Designing a minibinder for a RinA family phage transcriptional activator

The target is a phage transcriptional activator of the RinA family, from Bacillota.

Target sequence: MDIKVIENALKDYKRKKSVVETTLARVENYKETINNPDSFEYVFLGSPREPGMPRGTGGKKSLVELAIEDKEEAIGLLKEWIKDDQSRIYPYQIELEQLNGALNALTRQERFIIECKYFENMFWRDIEINFNDKFRQQNYITVSGIRKMNSEALELLARILEPYYMRFKIKK

Starting binder sequence: GFISLDEVRAFFKKHKDEFPNADDMYLAVADAYDKNGGRLTPADVKAAVPEVYEKFMKFLAANQ

Computed backbone of the complex, before any changes:
């Protein structure tokens, strides 16, 4: 497997995690709205009652008629949005679960290097300084040594994740 | 005057997508900085990373 595939996946990790977390929060809001009809009007219709301003050609139905017809259609729409959102993030959820599992195979030192390099986009010189400060090794570990540890960590991650990535198109 | 490594780091972070070897270029400049006793001149930057020198000097002027 091309190591670039793993590197790109790691660089994109935080973005994918944020998309999943934000989407799940939105899905929960949709579910709460379905279960609480009083908040439904504020979420979709803006205010509890608007003046009779036209919205294009449709006009406004009576409050009673709209509550029934709009509520059923809006609940159906919210349910479709839940399904759509869940389907869109499912590949990310699967990939993140794979990445998290593989990262647990790394030592504390290897994981620190991977996270600094790919999650935090740190330059090697900055990683060298922070690594030696954090772990306080008997011998100072140079950029060359840290890059070697990073390469070995990537090779291990690649072996663990090969079945997953070789079956999916992961990067643009 | 002397150029700081913080200024060099800021340049490469801002332009990281333009230079696939930005990390290696920063290392080359940092090595020159270390060999000069923690000092860095425009000539040192030009010698270490000639391909980005003109853009880097424009970056410094724009951030003054």
């Amino acid at each position: 497997m091309d190591i670039k595939v793993i590197e790109n996946a790691l660089k994109d990790y935080k973005r994918k995690k944020s998309v999943v977390e934000t989407t799940l929060a939105r899905v929960e809001n949709y579910k709460e709205t379905i279960n609480n009809p009083d908040s439904f009007e504020y979420v979709f219709l803006g205010s509890p009652r608007e003046p009779g301003m036209p919205r294009g050609t449709g006009g406004k139905k009576s409050l009673v008629e709209l509550a029934i017809e709009d509520k059923e259609e809006a609940i159906g729409l919210l349910k479709e949005w839940i399904k759509d959102d869940q389907s869109r993030i499912y590949p990310y959820q699967i990939e993140l679960e794979q990445l998290n599992g593989a990262l647990n195979a790394l030592t504390r030192q290897e994981r620190f290097i991977i996270e600094c390099k790919y999650f935090e986009n740190m330059f090697w010189r900055d990683i060298e300084i922070n690594f030696n400060d954090k772990f306080r090794q008997q011998n100072y570990i140079t950029v060359s040594g840290i890059r070697k540890m990073n390469s070995e960590a990537l090779e291990l991650l690649a072996r663990i994740l090969e079945p997953y990535y070789m079956r999916f198109k992961i990067k643009k | 005057g002397f150029i700081s490594l913080d200024e060099v780091r800021a340049f490469f972070k801002k332009h990281k997508d333009e230079f696939p070897n930005a990390d290696d270029m920063y290392l080359a400049v940092a090595d020159a900085y270390d060999k000069n006793g923690g000092r860095l001149t425009p000539a040192d930057v030009k010698a270490a990373v000639p391909e980005v020198y003109e853009k880097f000097m424009k970056f410094l002027a724009a951030n003054q």

All structures and binding outcomes here are computed predictions, not measurements.

Trial 1. Claim: the K16Q variant and the starting binder bind the target about equally. True or false?

Prediction: False; the variant binds better. In the binder's first helix, Lys16 rests against target Phe123, whereas Gln16 hydrogen-bonds to target Asn121. A neutral amide may suit this polar spot on the target's loop better than lysine does. K16Q is carried forward.

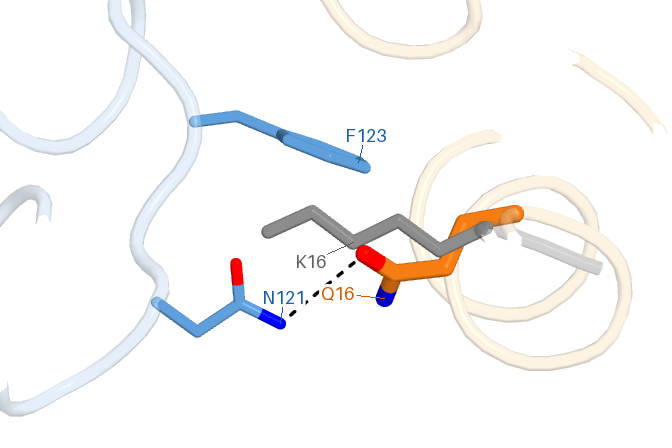
K16Q, with the old side chain in gray, the new one in orange, and target Asn121 and Phe123 in blue. In every panel, a dashed line is a polar contact in that particular model; the text follows the consensus of the predictions, so the two can differ.

Trial 2. Is K13L+Q16K+V52A likely to strengthen binding?

Prediction: No, it probably weakens it. Binder Leu13 still touches target Phe123 but loses Lys13's hydrogen bond to the target's Asn121 backbone, and restoring Lys16 removes Gln16's bond to Asn121. Binder loop position 52 makes no steady contact either way. The lost bonds are a plausible cause, and the mutations are dropped.

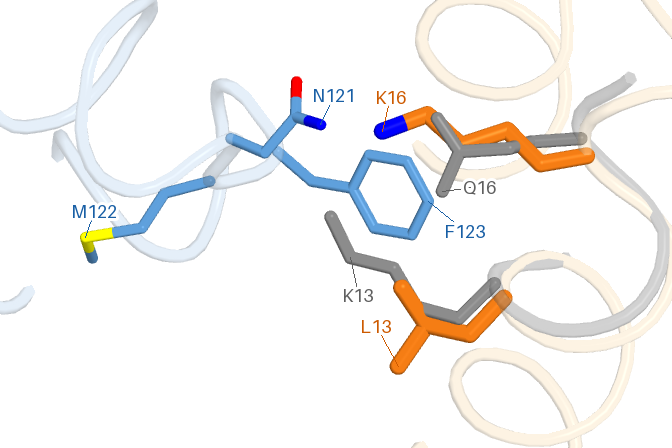
K13L+Q16K beside target Asn121, Met122 and Phe123.

Trial 3. Is it correct to say that the D23E variant outperforms the best design so far?

Prediction: Incorrect; it underperforms by a wide margin. Asp23, in the binder's second helix, forms a salt bridge with target Lys117, lies against Phe123 and Trp124, and hydrogen-bonds to Trp124. Glutamate keeps the charge but is longer, which this version of the binder may not accommodate. The variant cannot be placed reliably, and Asp23 stays.

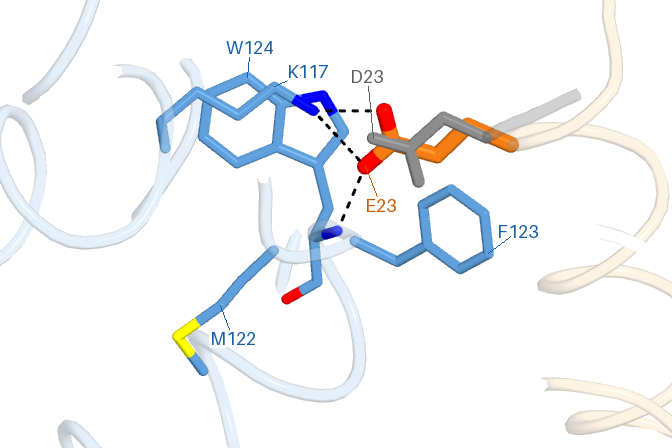
D23E with target Lys117, Phe123 and Trp124.

Trial 4. How would you summarise the binding consequence of A30L?

Prediction: Greatly reduced binding. Ala30, in the binder's second helix, sits against target Arg125. Leucine may be too bulky there, though no dependable complex emerges to confirm it. Alanine is kept.

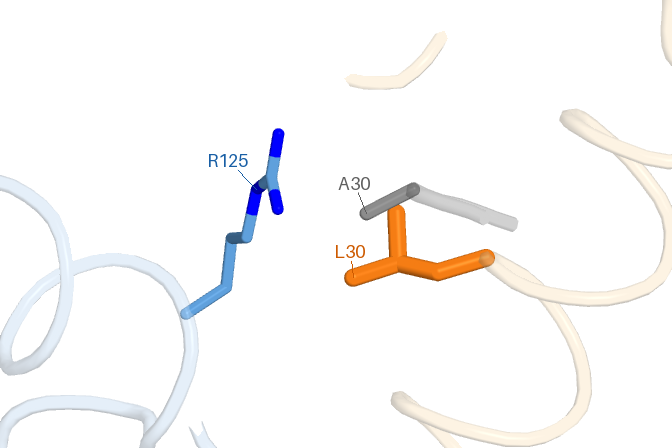
A30L beside target Arg125.

Trial 5. Does K13M+D24L+D34A outperform the best design so far at binding?

Prediction: No, it does far worse. Binder Asp24 and Asp34 form salt bridges with target Arg147 and Arg125 respectively, and binder Lys13 bonds to the target's Asn121 backbone. Nonpolar replacements cannot supply these interactions. The variant's placement is uncertain, no single mutation can be blamed, and the set is dropped.

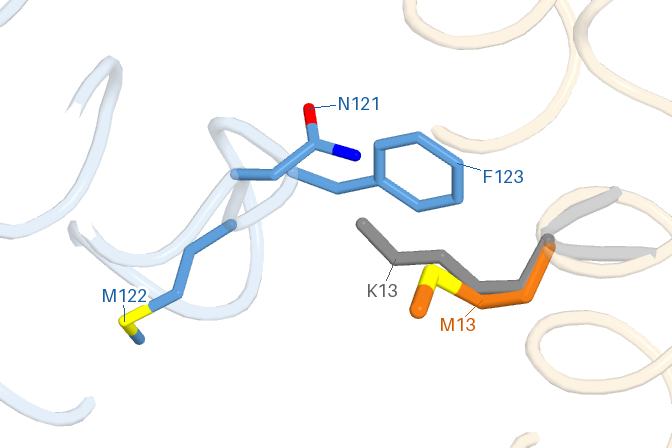
K13M laid onto the earlier design's pose, near target Asn121, Met122 and Phe123.

Trial 6. Claim: the L5Q+Q16R+D23E variant and the best design so far bind about equally. True or false?

Prediction: False; the variant binds better. In the binder's first helix, Leu5 simply touches target Arg125, while Gln5 hydrogen-bonds to it and meets Ile129. Binder Arg16 keeps a hydrogen bond to target Asn121, adds a bond to its backbone and lies against Asn121 and Phe123, despite the nearby positive charge of target Lys117. Binder Glu23 preserves Asp23's contacts except the hydrogen bond to the target's Trp124 side chain.

Elsewhere, binder Ala22 gains contact with target Phe123 and binder Tyr26 bonds to target Asp126. Binder Arg9 and Lys13 draw away from Phe123, and Lys13 loses its bond to Asn121. Since D23E alone is harmful, its effect evidently depends on the accompanying mutations. All three are carried forward.

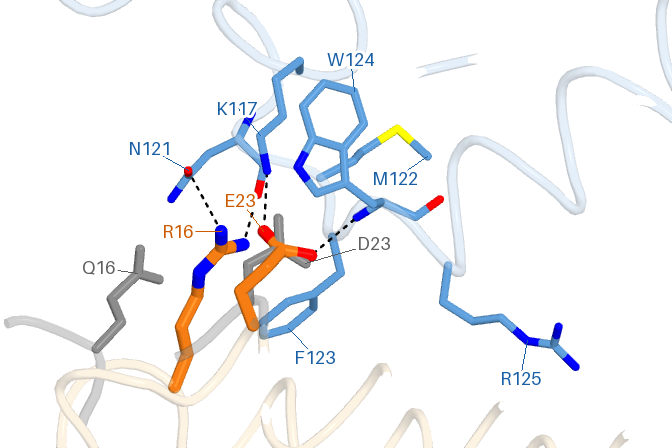
Q16R+D23E with target Lys117, Asn121, Phe123 and Trp124.

Trial 7. Is A22G+E23R+Y33Q likely to strengthen binding?

Prediction: No, it probably weakens it greatly. Binder Arg23 puts a positive charge where glutamate pairs with target Lys117. Binder Gly22 removes the methyl group touching target Phe123, while the replaced binder Tyr33 only grazes target Arg125. Charge reversal is a reasonable suspect, but no reliable complex is found. The mutations are discarded.

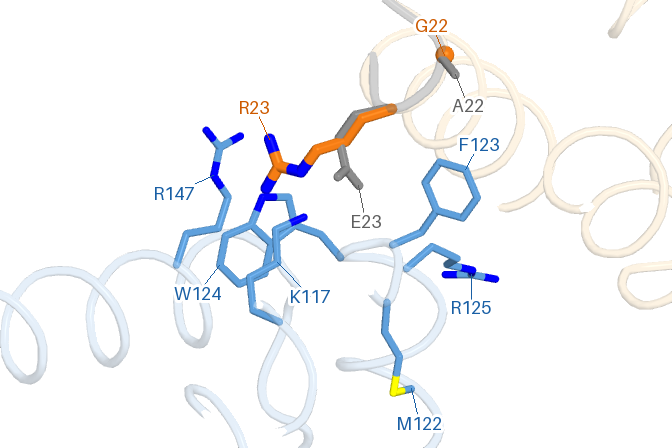
A22G+E23R laid onto the earlier design's pose, with target Lys117, Phe123 and Trp124.

Trial 8. Is it correct to say that the R16K variant outperforms the best design so far?

Prediction: Incorrect; it falls far short. Binder Lys16 keeps the hydrogen bonds to target Asn121 and the contact with Phe123, but no longer nestles against Asn121, and binder Gln5 loses target Ile129. Arginine's broad, flat tip may fit better, although these modest changes hardly explain so large a drop. Arg16 stays.

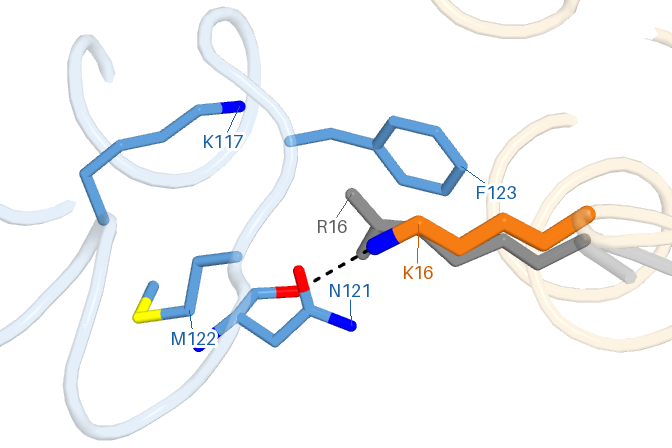
R16K with target Lys117, Asn121 and Phe123.

Trial 9. What, in brief, is the binding consequence of K14A+R16G+Y53F?

Prediction: Reduced binding. Binder Gly16 gives up arginine's bonds to target Asn121 and only brushes Phe123. Binder positions 14 and 53, in the first and fourth helices, have no steady target contact before or after, so R16G is the likeliest cause, though it is not isolated. None is kept.

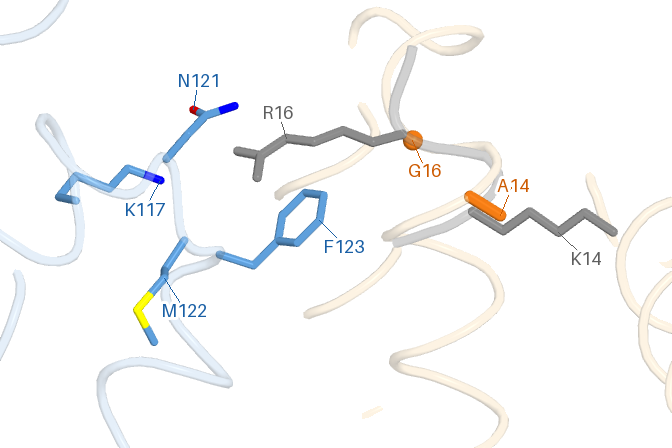
K14A+R16G with target Lys117, Asn121 and Phe123.

Trial 10. Does F12P+Y26F+L27V outperform the best design so far at binding?

Prediction: No, it underperforms severely. Proline removes the binder ring that meets target Phe123 and may distort the first helix. Binder Phe26 lacks the hydroxyl for bonding to target Asp126, and binder Val27 has less reach toward target Val143. With no trustworthy placement, any of these could contribute, and all are rejected.

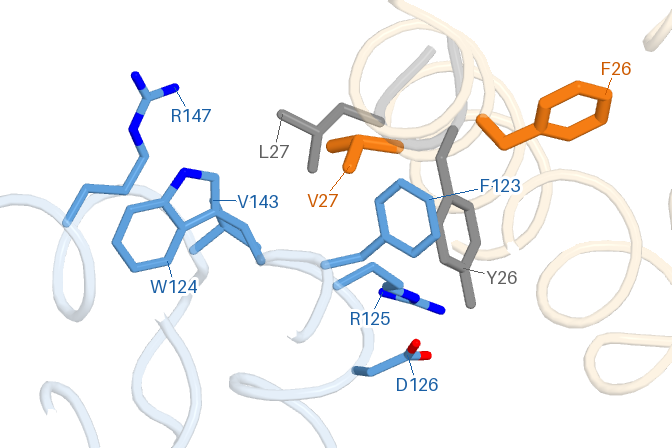
Y26F+L27V laid onto the earlier design's pose, with target Phe123, Asp126 and Val143.

Trial 11. Claim: the A22L+E23K+L27I variant and the best design so far bind about equally. True or false?

Prediction: False; the variant binds far worse. Binder Lys23 would face target Lys117 with a like charge in place of a salt bridge. Binder Leu22 adds bulk beside target Phe123, and binder Ile27 changes the shape offered to target Val143. The complex is too uncertain to separate these effects, and the set is dropped.

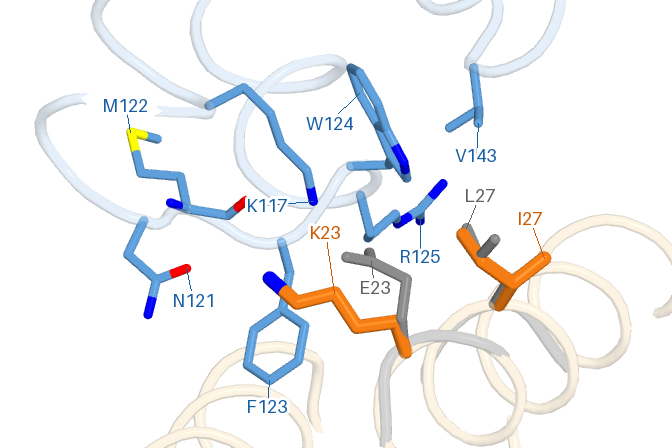
E23K+L27I laid onto the earlier design's pose, with target Lys117, Trp124 and Val143.

Trial 12. Is R16H likely to strengthen binding?

Prediction: No, it probably weakens it sharply. Binder His16 makes no bond to target Asn121 and scarcely reaches Phe123. Binder Gln5 and Ala22 also lose their contacts with target Ile129 and Phe123 respectively. Histidine seems unable to match the reach of arginine, which is retained.

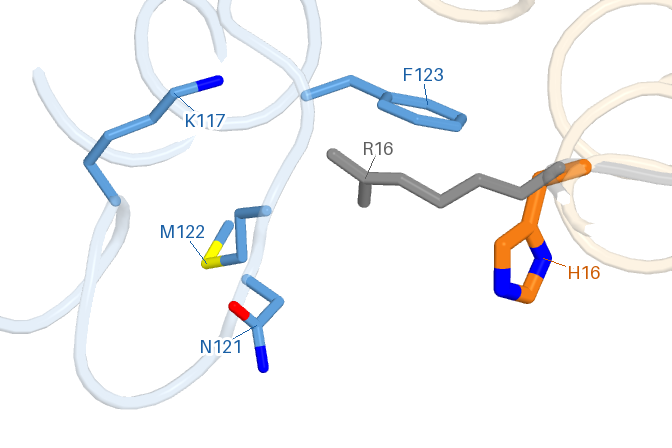
R16H with target Lys117, Asn121 and Phe123.

Trial 13. Is it correct to say that the K13F variant outperforms the best design so far?

Prediction: Incorrect; it performs much worse. Binder Lys13 only skims target Phe123 and Asp126, and Phe13 only skims Asn121 and Phe123, so local contacts explain little. Binder Gln5 loses its hold on target Arg125 and Ile129, suggesting a wider shift of the first helix. Lys13 stays.

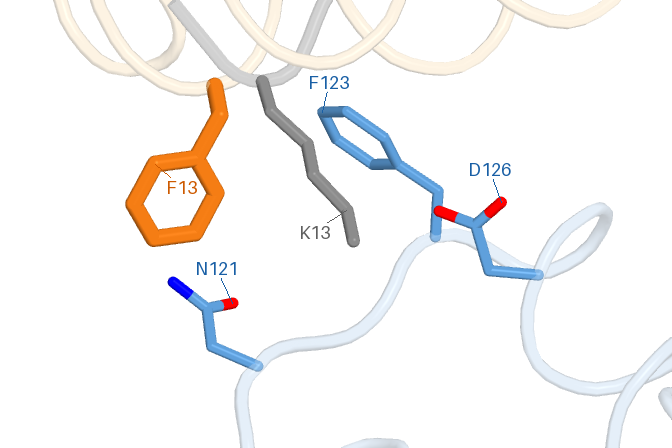
K13F with target Asn121, Phe123 and Asp126.

Trial 14. How would you summarise the binding consequence of E23L?

Prediction: Greatly reduced binding. Leucine can reproduce neither binder Glu23's salt bridge with target Lys117 nor its hydrogen bond to the target's Trp124 backbone, and no convincing complex forms. This single mutation suggests that the site needs an acidic group, and Glu23 remains.

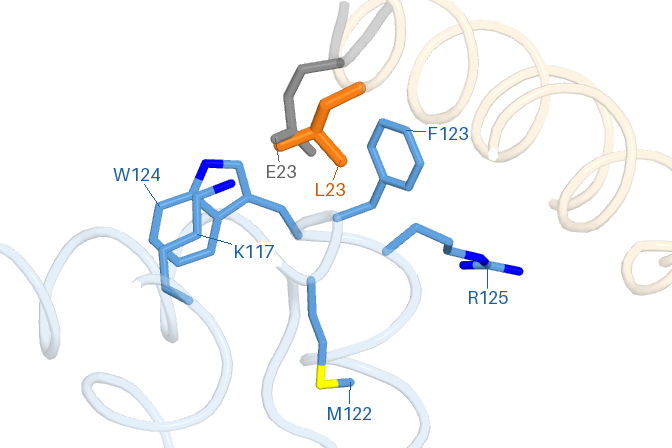
E23L laid onto the earlier design's pose, with target Lys117, Phe123 and Trp124.

Trial 15. Does R16W outperform the best design so far at binding?

Prediction: No, it does far worse. Tryptophan's rigid rings probably cannot copy the way binder Arg16 bonds to target Asn121 while lying along Phe123, though the variant's own contacts are unresolved. Arginine is kept.

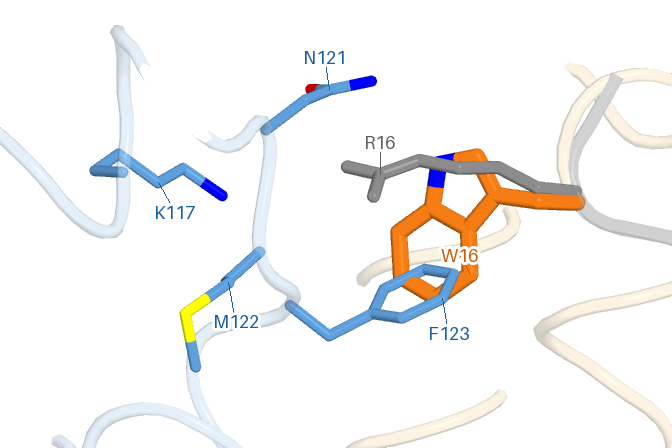
R16W laid onto the earlier design's pose, with target Lys117, Asn121 and Phe123.

Trial 16. Claim: the L27K variant and the best design so far bind about equally. True or false?

Prediction: False; the variant binds far worse. Binder Leu27 makes a hydrophobic contact with target Val143, whereas Lys27 brings a positive charge close to target Arg125. Binder Gln5 and Ala22 lose their contacts too. Repulsion and lost packing are likely causes, and Leu27 stays.

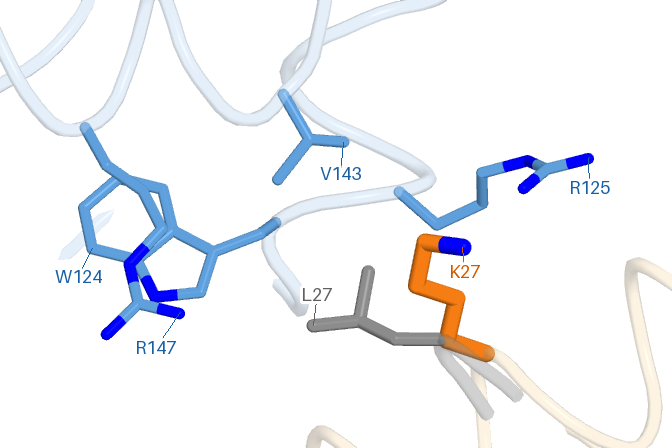
L27K with target Trp124, Arg125, Val143 and Arg147.

The best design overall comes from trial 6. It carries L5Q+K16R+D23E relative to the start and is predicted to bind far better, with a confidently modelled interface.

Final binder sequence: GFISQDEVRAFFKKHRDEFPNAEDMYLAVADAYDKNGGRLTPADVKAAVPEVYEKFMKFLAANQ

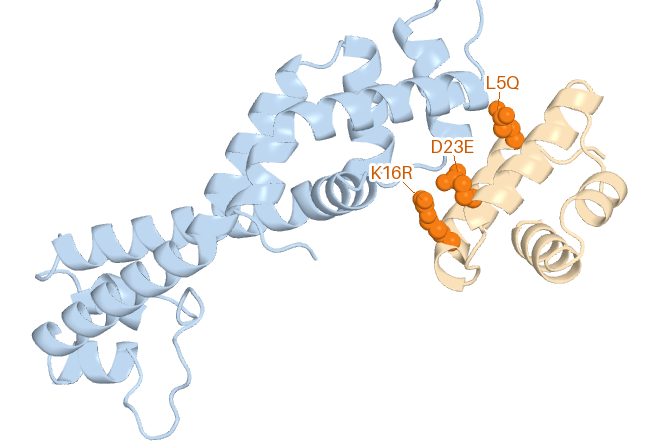
The final complex, with the target in pale blue, the binder in pale orange and side chains that differ from the start as orange spheres.

The predictions favor a binder that surrounds target Phe123 with Phe12, Arg16, Ala22 and Tyr26 and adds polar contacts nearby. Binder position 16 does best with arginine bonding to target Asn121. Position 23 calls for an acid facing target Lys117, with glutamate favored only alongside binder Gln5 and Arg16. Hydrophobic Leu27 suits target Val143, and small Ala30 suits target Arg125. Binder Gln5 and Asp34 also engage Arg125, and binder Arg9 and Tyr26 engage target Asp126, though none of these is tested alone. On the binder, the predictions argue against replacing Arg16, placing a nonpolar or positive side chain at 23, or introducing phenylalanine at 13, lysine at 27 or leucine at 30.